The target is deoxyuridine 5'-triphosphate nucleotidohydrolase from Aquifex aeolicus.

Target sequence: MSKVILKIKRLPHAQDLPLPSYATPHSSGLDLRAAIEKPLKIKPFERVLIPTGLILEIPEGYEGQVRPRSGLAWKKGLTVLNAPGTIDADYRGEVKVILVNLGNEEVVIERGERIAQLVIAPVQRVEVVEVEEVSQTQRGEGGFGSTGTK

Starting minibinder: GSEEAFERLMRELRRGPWDAASYRRQLERIRRAAESTDDPAQRRYLRLLYRALREFIEMARRAGELDQ

Structure prediction before any mutation:
């Protein structure tokens, strides 16, 4: 029930940019903005690395995920190349976004433009135990038995 | 060699055409290029590009159903 706190440090090149926020009450991610000094042109099928000027302190038990922005990304053709881009809780480097233009027109990104979203999601750590057999499920269907090899 | 083939593919992708059928053809070209290249870095990038384009096409289908 407690809120999860995300601590954020803004680097010098992002000091005049707003902190990330949710775009709507139903948004699952915080908007990330381009902390670039000059407009950046992205040709079709070109990729660019864009700094956000943010360093995150993600709480223990969580990860950050860099994901594409909603339908605006589709309309402009921009997406995050390696989504979801995972940020481990102990990462203290600048968050950077790899954008690729999958559309048919050049897109210009301006300073402060929202380019991706950051989702904070719980991560369950597990203890790994080797077994000789695993249980069956309906998805695993009838032809595959647990009494196989070993 | 593989650098020239990769650059040629990138130039062709940038030119289009850009409709639903052409996106599917480009997806297949990227997949074949990833399978045929002997450059591991190109293969890795082409596989990432394939996944991104596949998801982009899927998102477009969803949006088109609402925008048609």

All structures and outcomes here are computed predictions, and none comes from an experiment.

The first mutant combines L13->M, W18->A and Y45->F, and it ranks lower than the start. In the starting binder, L13 rests on target F45, loop residue W18 covers target P44, F45, G103 and N104, and Y45 lies against target R47 and L81. The mutant cannot be placed reliably, so its contacts offer no explanation. The start remains the running best.

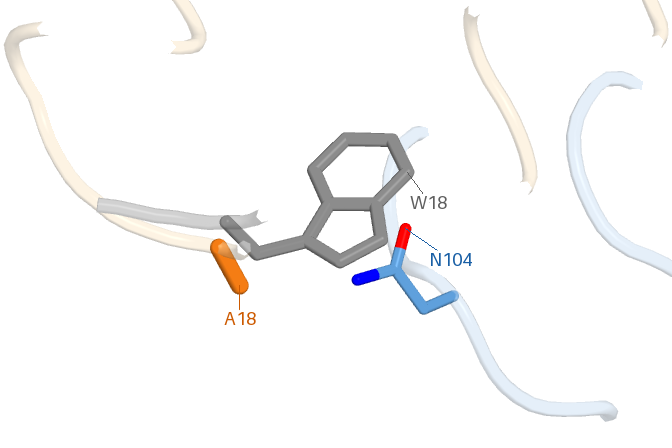
W18->A near target N104, with the old binder laid onto the new pose, the old side chain gray, the new one orange and target residues blue. Throughout, dashed lines are the polar contacts of just the one model drawn; the text counts only contacts that most of the models share.

L13->W, L49->M and F56->I together give a predicted loss. Binder L13 and L49 both touch target F45 beforehand, while F56, on helix 3, meets target W74, G77 and L102. Reshaping two hydrophobic patches at once may spoil the fit, but the new pose is too uncertain to tell.

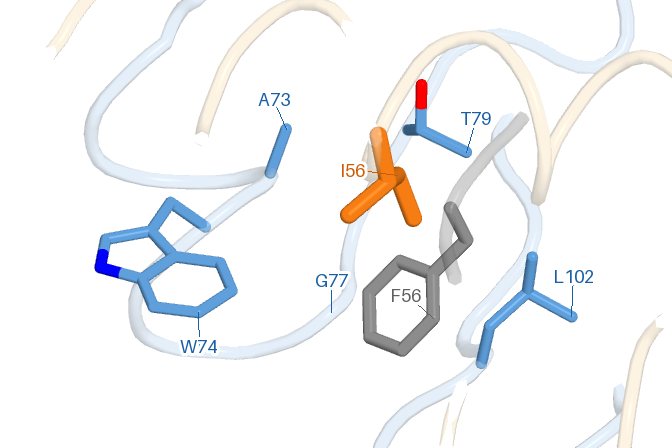
F56->I with target A73, W74, G77, T79 and L102.

With G16->A, W18->A, Y45->F and E65->K, predicted affinity rises slightly. Both loop alanines only graze target N104, and binder F45 keeps the tyrosine's contacts with target R47 and L81. K65 reaches target W74, where the glutamate had no steady contact, and binder F56 picks up target A73. The broad coverage of binder W18 thus appears dispensable in this combination. All four edits enter the running best.

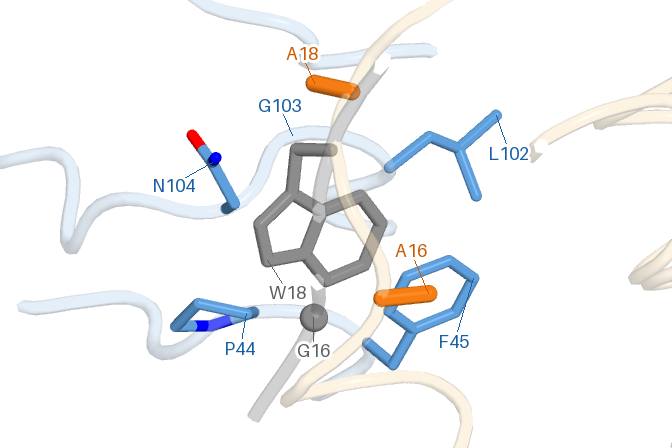
W18->A and G16->A beside target P44, F45 and L102 to N104.

The mutant carrying E28->R, F45->Y and F56->H is predicted to weaken binding and is set aside. Binder position 28 stays off the interface, Y45 still meets target R47 and L81, and H56 retains target A73, G77 and L102. Binder Q26 and M59 even gain contacts, with target F45 and W74 respectively, so the contacts do not explain the loss.

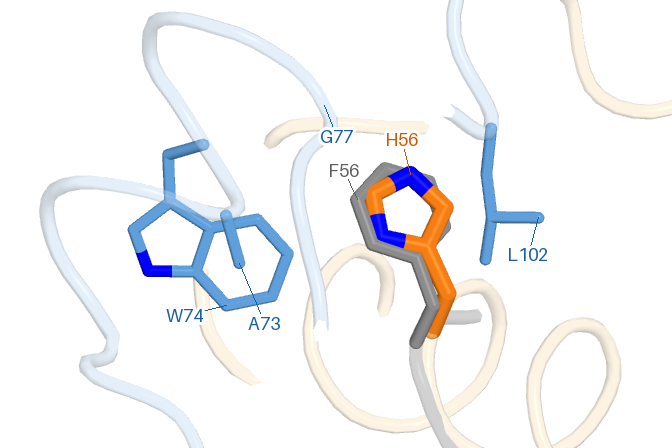
F56->H among target A73, W74, G77 and L102.

Q42->M, F56->M, A60->M and K65->E bring a large predicted loss. The edits remove the binder ring lying on target A73, G77 and L102, enlarge an alanine that brushes target W74, and reverse the charge of the lysine on that same tryptophan. Position 42 had no steady contact. Disruption around target W74 is plausible, though no dependable pose confirms it.

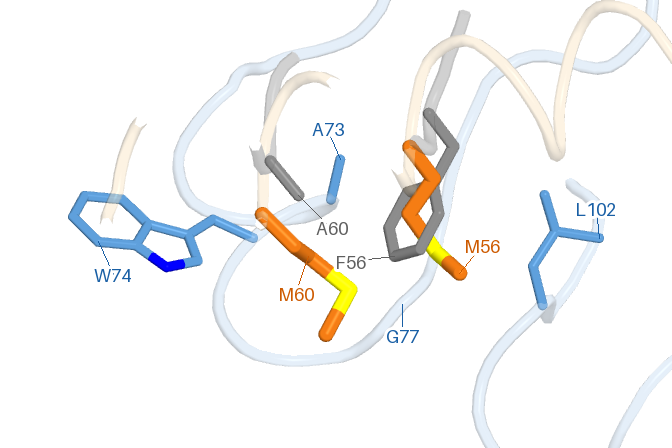
F56->M and A60->M with target A73, W74, G77 and L102.

After Y23->N, F45->D, F56->Y and M59->Y, predicted affinity falls steeply. In the running best, Y23 on helix 2 hydrogen-bonds to the backbone of target L102, and M59 lies across target P68, S70 and A73. The mutant's placement is unresolved. Asparagine may be too short for that bond, aspartate may suit the nonpolar target L81 poorly, and the new tyrosines may crowd their sites.

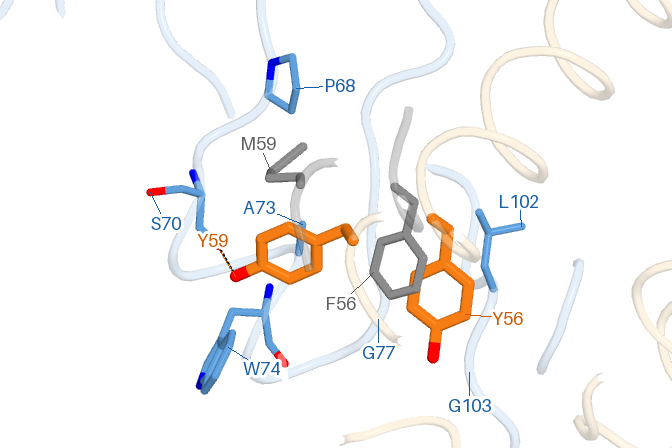
F56->Y and M59->Y near target P68, S70, A73, W74 and L102.

M59->I on its own probably ranks lower, and it is not kept. The shorter, branched side chain holds on to target A73 but gives up P68 and S70. Binder R51 also comes close to target K150, pairing like charges. Either change could account for a loss.

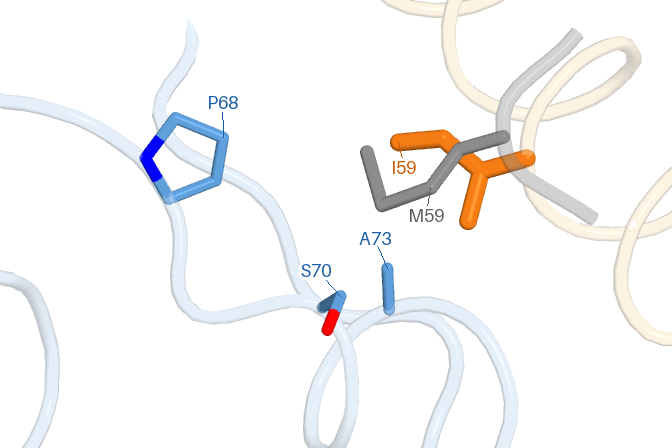
M59->I against target P68, S70 and A73.

Y50->H, F56->H and A60->L yield a predicted gain and become part of the running best. Where binder A60 only brushed target W74, leucine settles against it. H56 keeps the phenylalanine's partners, target A73, G77 and L102, and position 50 has no steady contact either way. Better hydrophobic cover of the tryptophan is the likeliest reason, although no mutant isolates that edit.

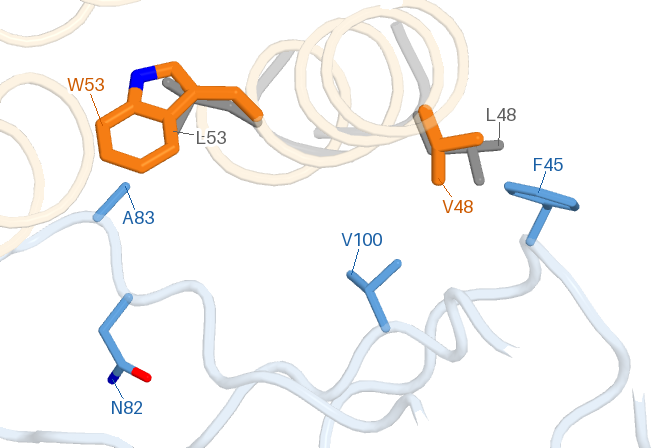
L48->V and L53->W near target F45, N82, A83 and V100, with the old binder laid onto the new pose.

Correction of order: the mutant with Y23->L, L48->V, L53->W and A60->Y comes just before the Y50->H, F56->H and A60->L mutant, and it ranks far below the running best from which both are made. Leucine cannot form the side-chain hydrogen bond of binder Y23 to target L102. Valine shortens the residue on target L81, while large rings replace the side chains beside target L102 and W74. With no trustworthy pose, these possible costs cannot be separated. Of these two mutants, only the one with L60 carries forward.

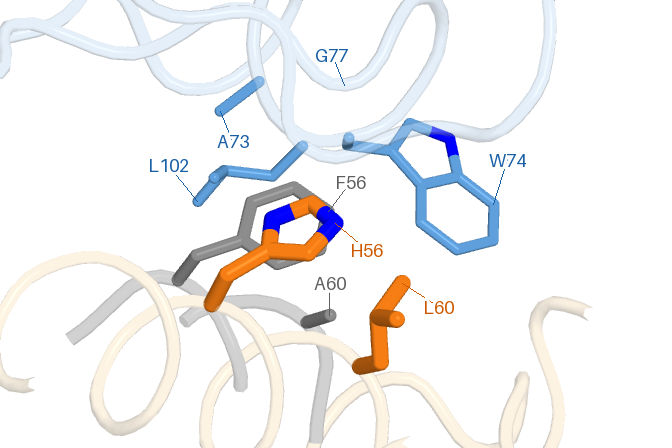
F56->H and A60->L with target A73, W74, G77 and L102.

A20->S, T37->I and M59->I are expected to help slightly, and all are kept. Binder positions 20 and 37 make no lasting target contact. Position 59 shifts from target A73 and W74 to S70 and A73. The same isoleucine was a probable loss alone, so either its new neighbor L60 changes its effect or the other edits supply the gain.

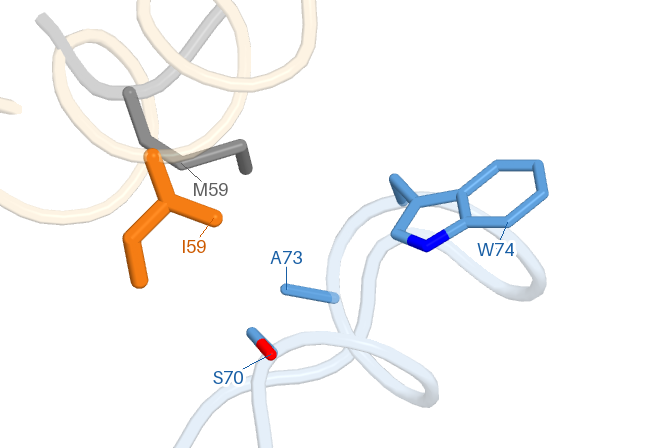
M59->I beside target S70, A73 and W74.

L13->M, S36->A and R62->D are expected to hurt. Methionine keeps the leucine's contact with target F45, and the other two positions stay clear of the target. Elsewhere, binder R14 moves from target P44 to F45, binder L49 leaves target F45, and binder I59 and A63 gain target P68 and W74 respectively. These mixed shifts point to no single cause, and the running best stands.

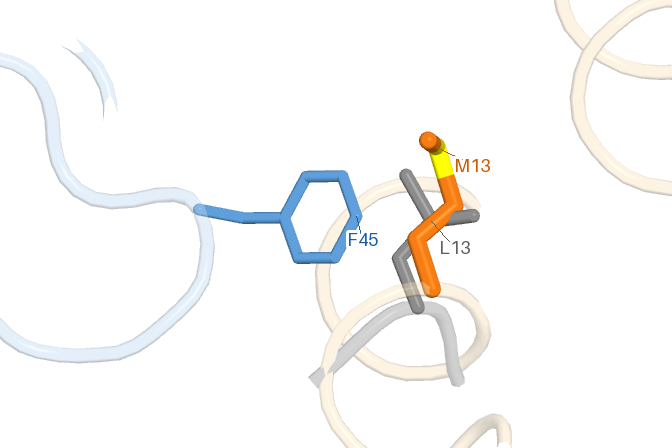
L13->M against target F45.

For M10->I, L13->M, L48->V and A52->M, the predicted loss is large. Beforehand, binder M10 and L13 face target F45, L48 rests on target L81, and A52 lightly touches target T79, V80, L81 and L102. A small residue so near the target's strand may leave no room for methionine, but the mutant has no reliable pose to check this against.

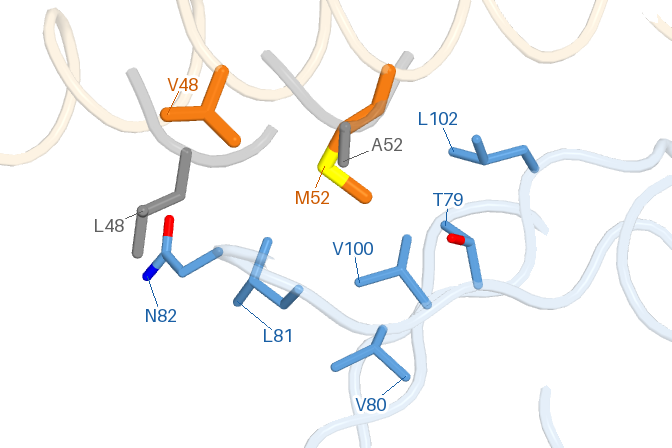
A52->M and L48->V with target T79 to N82, V100 and L102.

Combining R14->V, L48->R, L49->V and L60->Y is predicted to weaken binding greatly. All four original residues touch the target, at P44, L81, F45 and W74 respectively, and the new arrangement is uncertain. A charge beside target L81 could be costly. Tyrosine at binder position 60 again accompanies a large loss, though again among other edits.

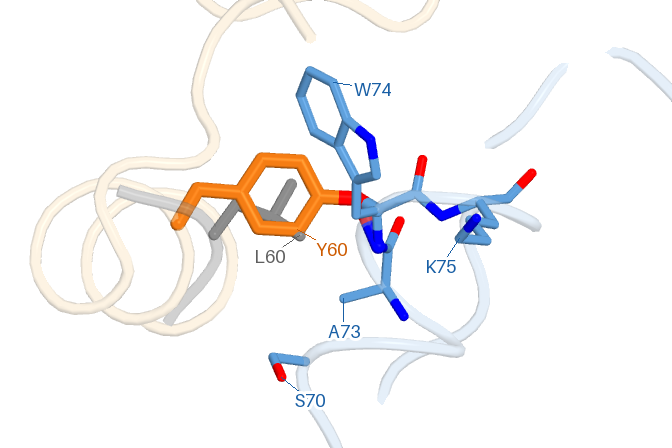
L60->Y near target S70, A73, W74 and K75, with the old binder laid onto the new pose.

The mutant with M10->Y, L13->Y, R14->W and L60->E ranks far lower. It loads large aromatics onto the face of helix 1 that meets target P44 and F45, and puts a carboxylate in place of the leucine on target W74. Crowding and lost hydrophobic contact are reasonable guesses, as the binder finds no well-defined position.

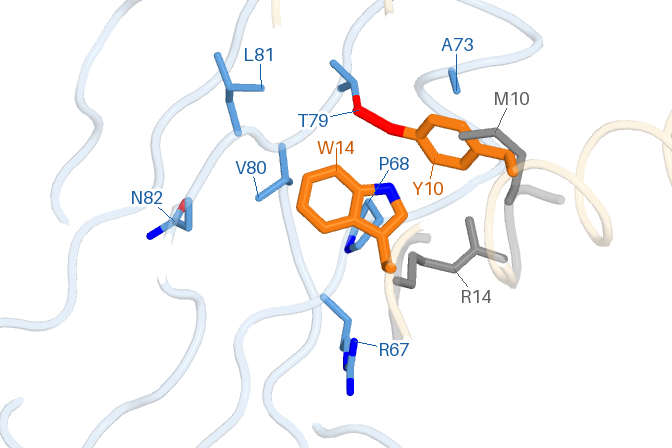
R14->W and M10->Y near target R67, P68, A73 and T79 to N82, with the old binder laid onto the new pose.

L13->M, R15->E, Q26->H and D39->N are predicted to strengthen binding and join the running best. Binder M13 stays on target F45, while H26 touches that ring more lightly than glutamine did. Positions 15 and 39 have no steady partner on the target. The contacts leave the gain unexplained, and M13 also appears in losing mutants, so it cannot take the credit.

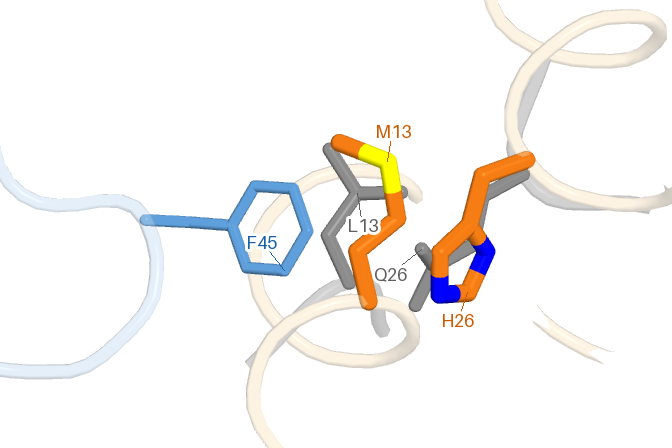
L13->M and Q26->H around target F45.

With P17->Q, F45->V, H56->L and I59->Y, predicted affinity falls sharply. The binder loses the ring on target R47 and L81 and the ring on target A73, G77 and L102. It also gains bulk where I59 met target P68 and S70, and gives up a loop proline near target N104. The flat rings may matter for fit, though the modelled complex is too doubtful to show it.

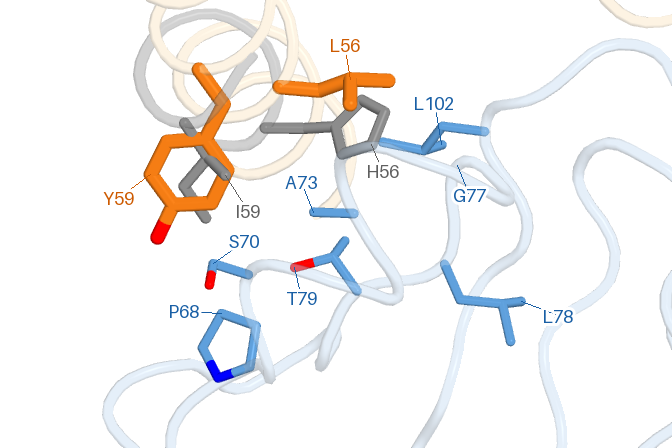
H56->L and I59->Y among target P68, S70, A73, G77 and L102.

A21->R, E55->Q and E58->R produce a slight predicted gain and are carried forward. Binder E55 touched target P68, whereas none of the new side chains contacts the target steadily. The edits make the binder more positive, which might contribute, but the contacts themselves give no reason for the gain.

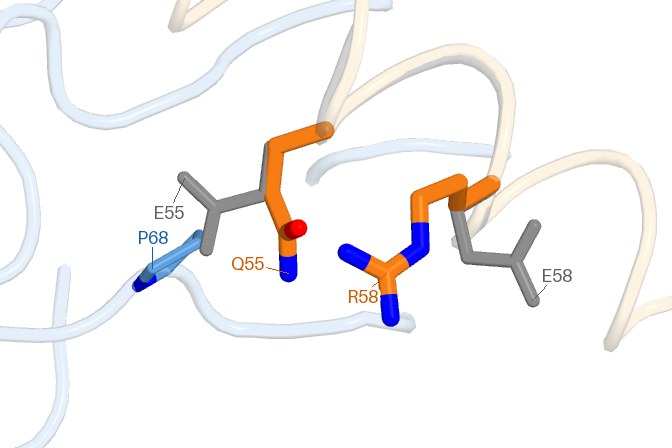
E55->Q and E58->R near target P68.

R14->V alone ranks slightly higher and is kept. Arginine touched target P44, and valine meets both P44 and F45. A compact nonpolar side chain probably suits these adjacent rings better, even though binder L48 loses target N82 and binder L49 loses target F45. The earlier large loss that included this edit therefore probably came from its companions.

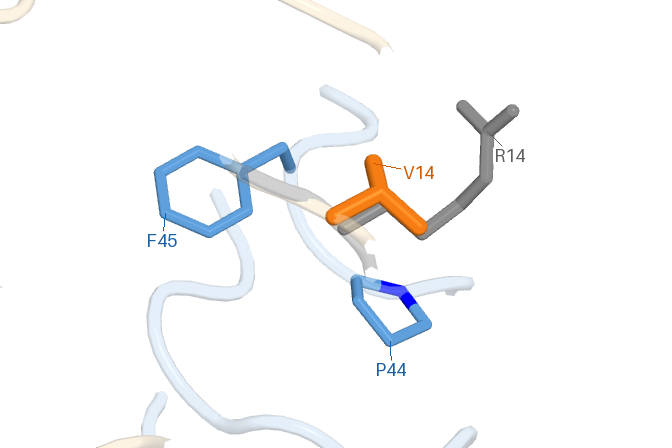
R14->V against target P44 and F45.

That mutant is the overall best, and it ranks far higher than the start, with a confidently predicted interface.

Final sequence: GSEEAFERLMREMVEAPADSRSYRRHLERIRRAAESIDNPAQRRFLRLLHRALRQHIRILRRAGKLDQ

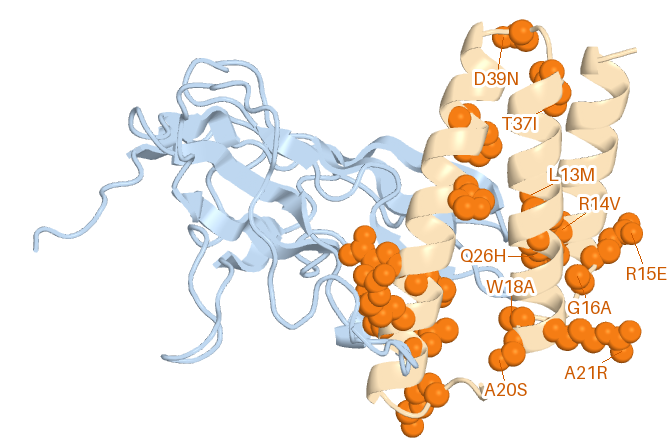
The whole final complex, with the target pale blue, the binder pale orange and side chains that differ from the start as orange spheres.

The predictions favor a mostly hydrophobic interface carried by binder helix 3. Target L81 is covered by an aromatic ring at binder position 45, leucines at 48 and 49, and a small alanine at 52. Target L102 takes binder L53, a backbone hydrogen bond from binder Y23, and a ring at position 56, either histidine or phenylalanine, which also meets target A73 and G77. Binder I59 lies on target P68 and S70, and binder L60 and K65 cover target W74. On helix 1, moderate nonpolar side chains suit the target's P44 and F45 patch, with M13 in the best design and V14 the only gain shown by a lone edit. Alanine suffices at binder position 18.

The predictions disfavor large aromatics at binder positions 10, 13, 14, 53, 59 and 60, added bulk at 52, charges at 45, 48 and 60, and removal of Y23 or of the rings at 45 and 56. Each of these warnings comes from mutants with several edits, so it is less certain for any one position than for the combination.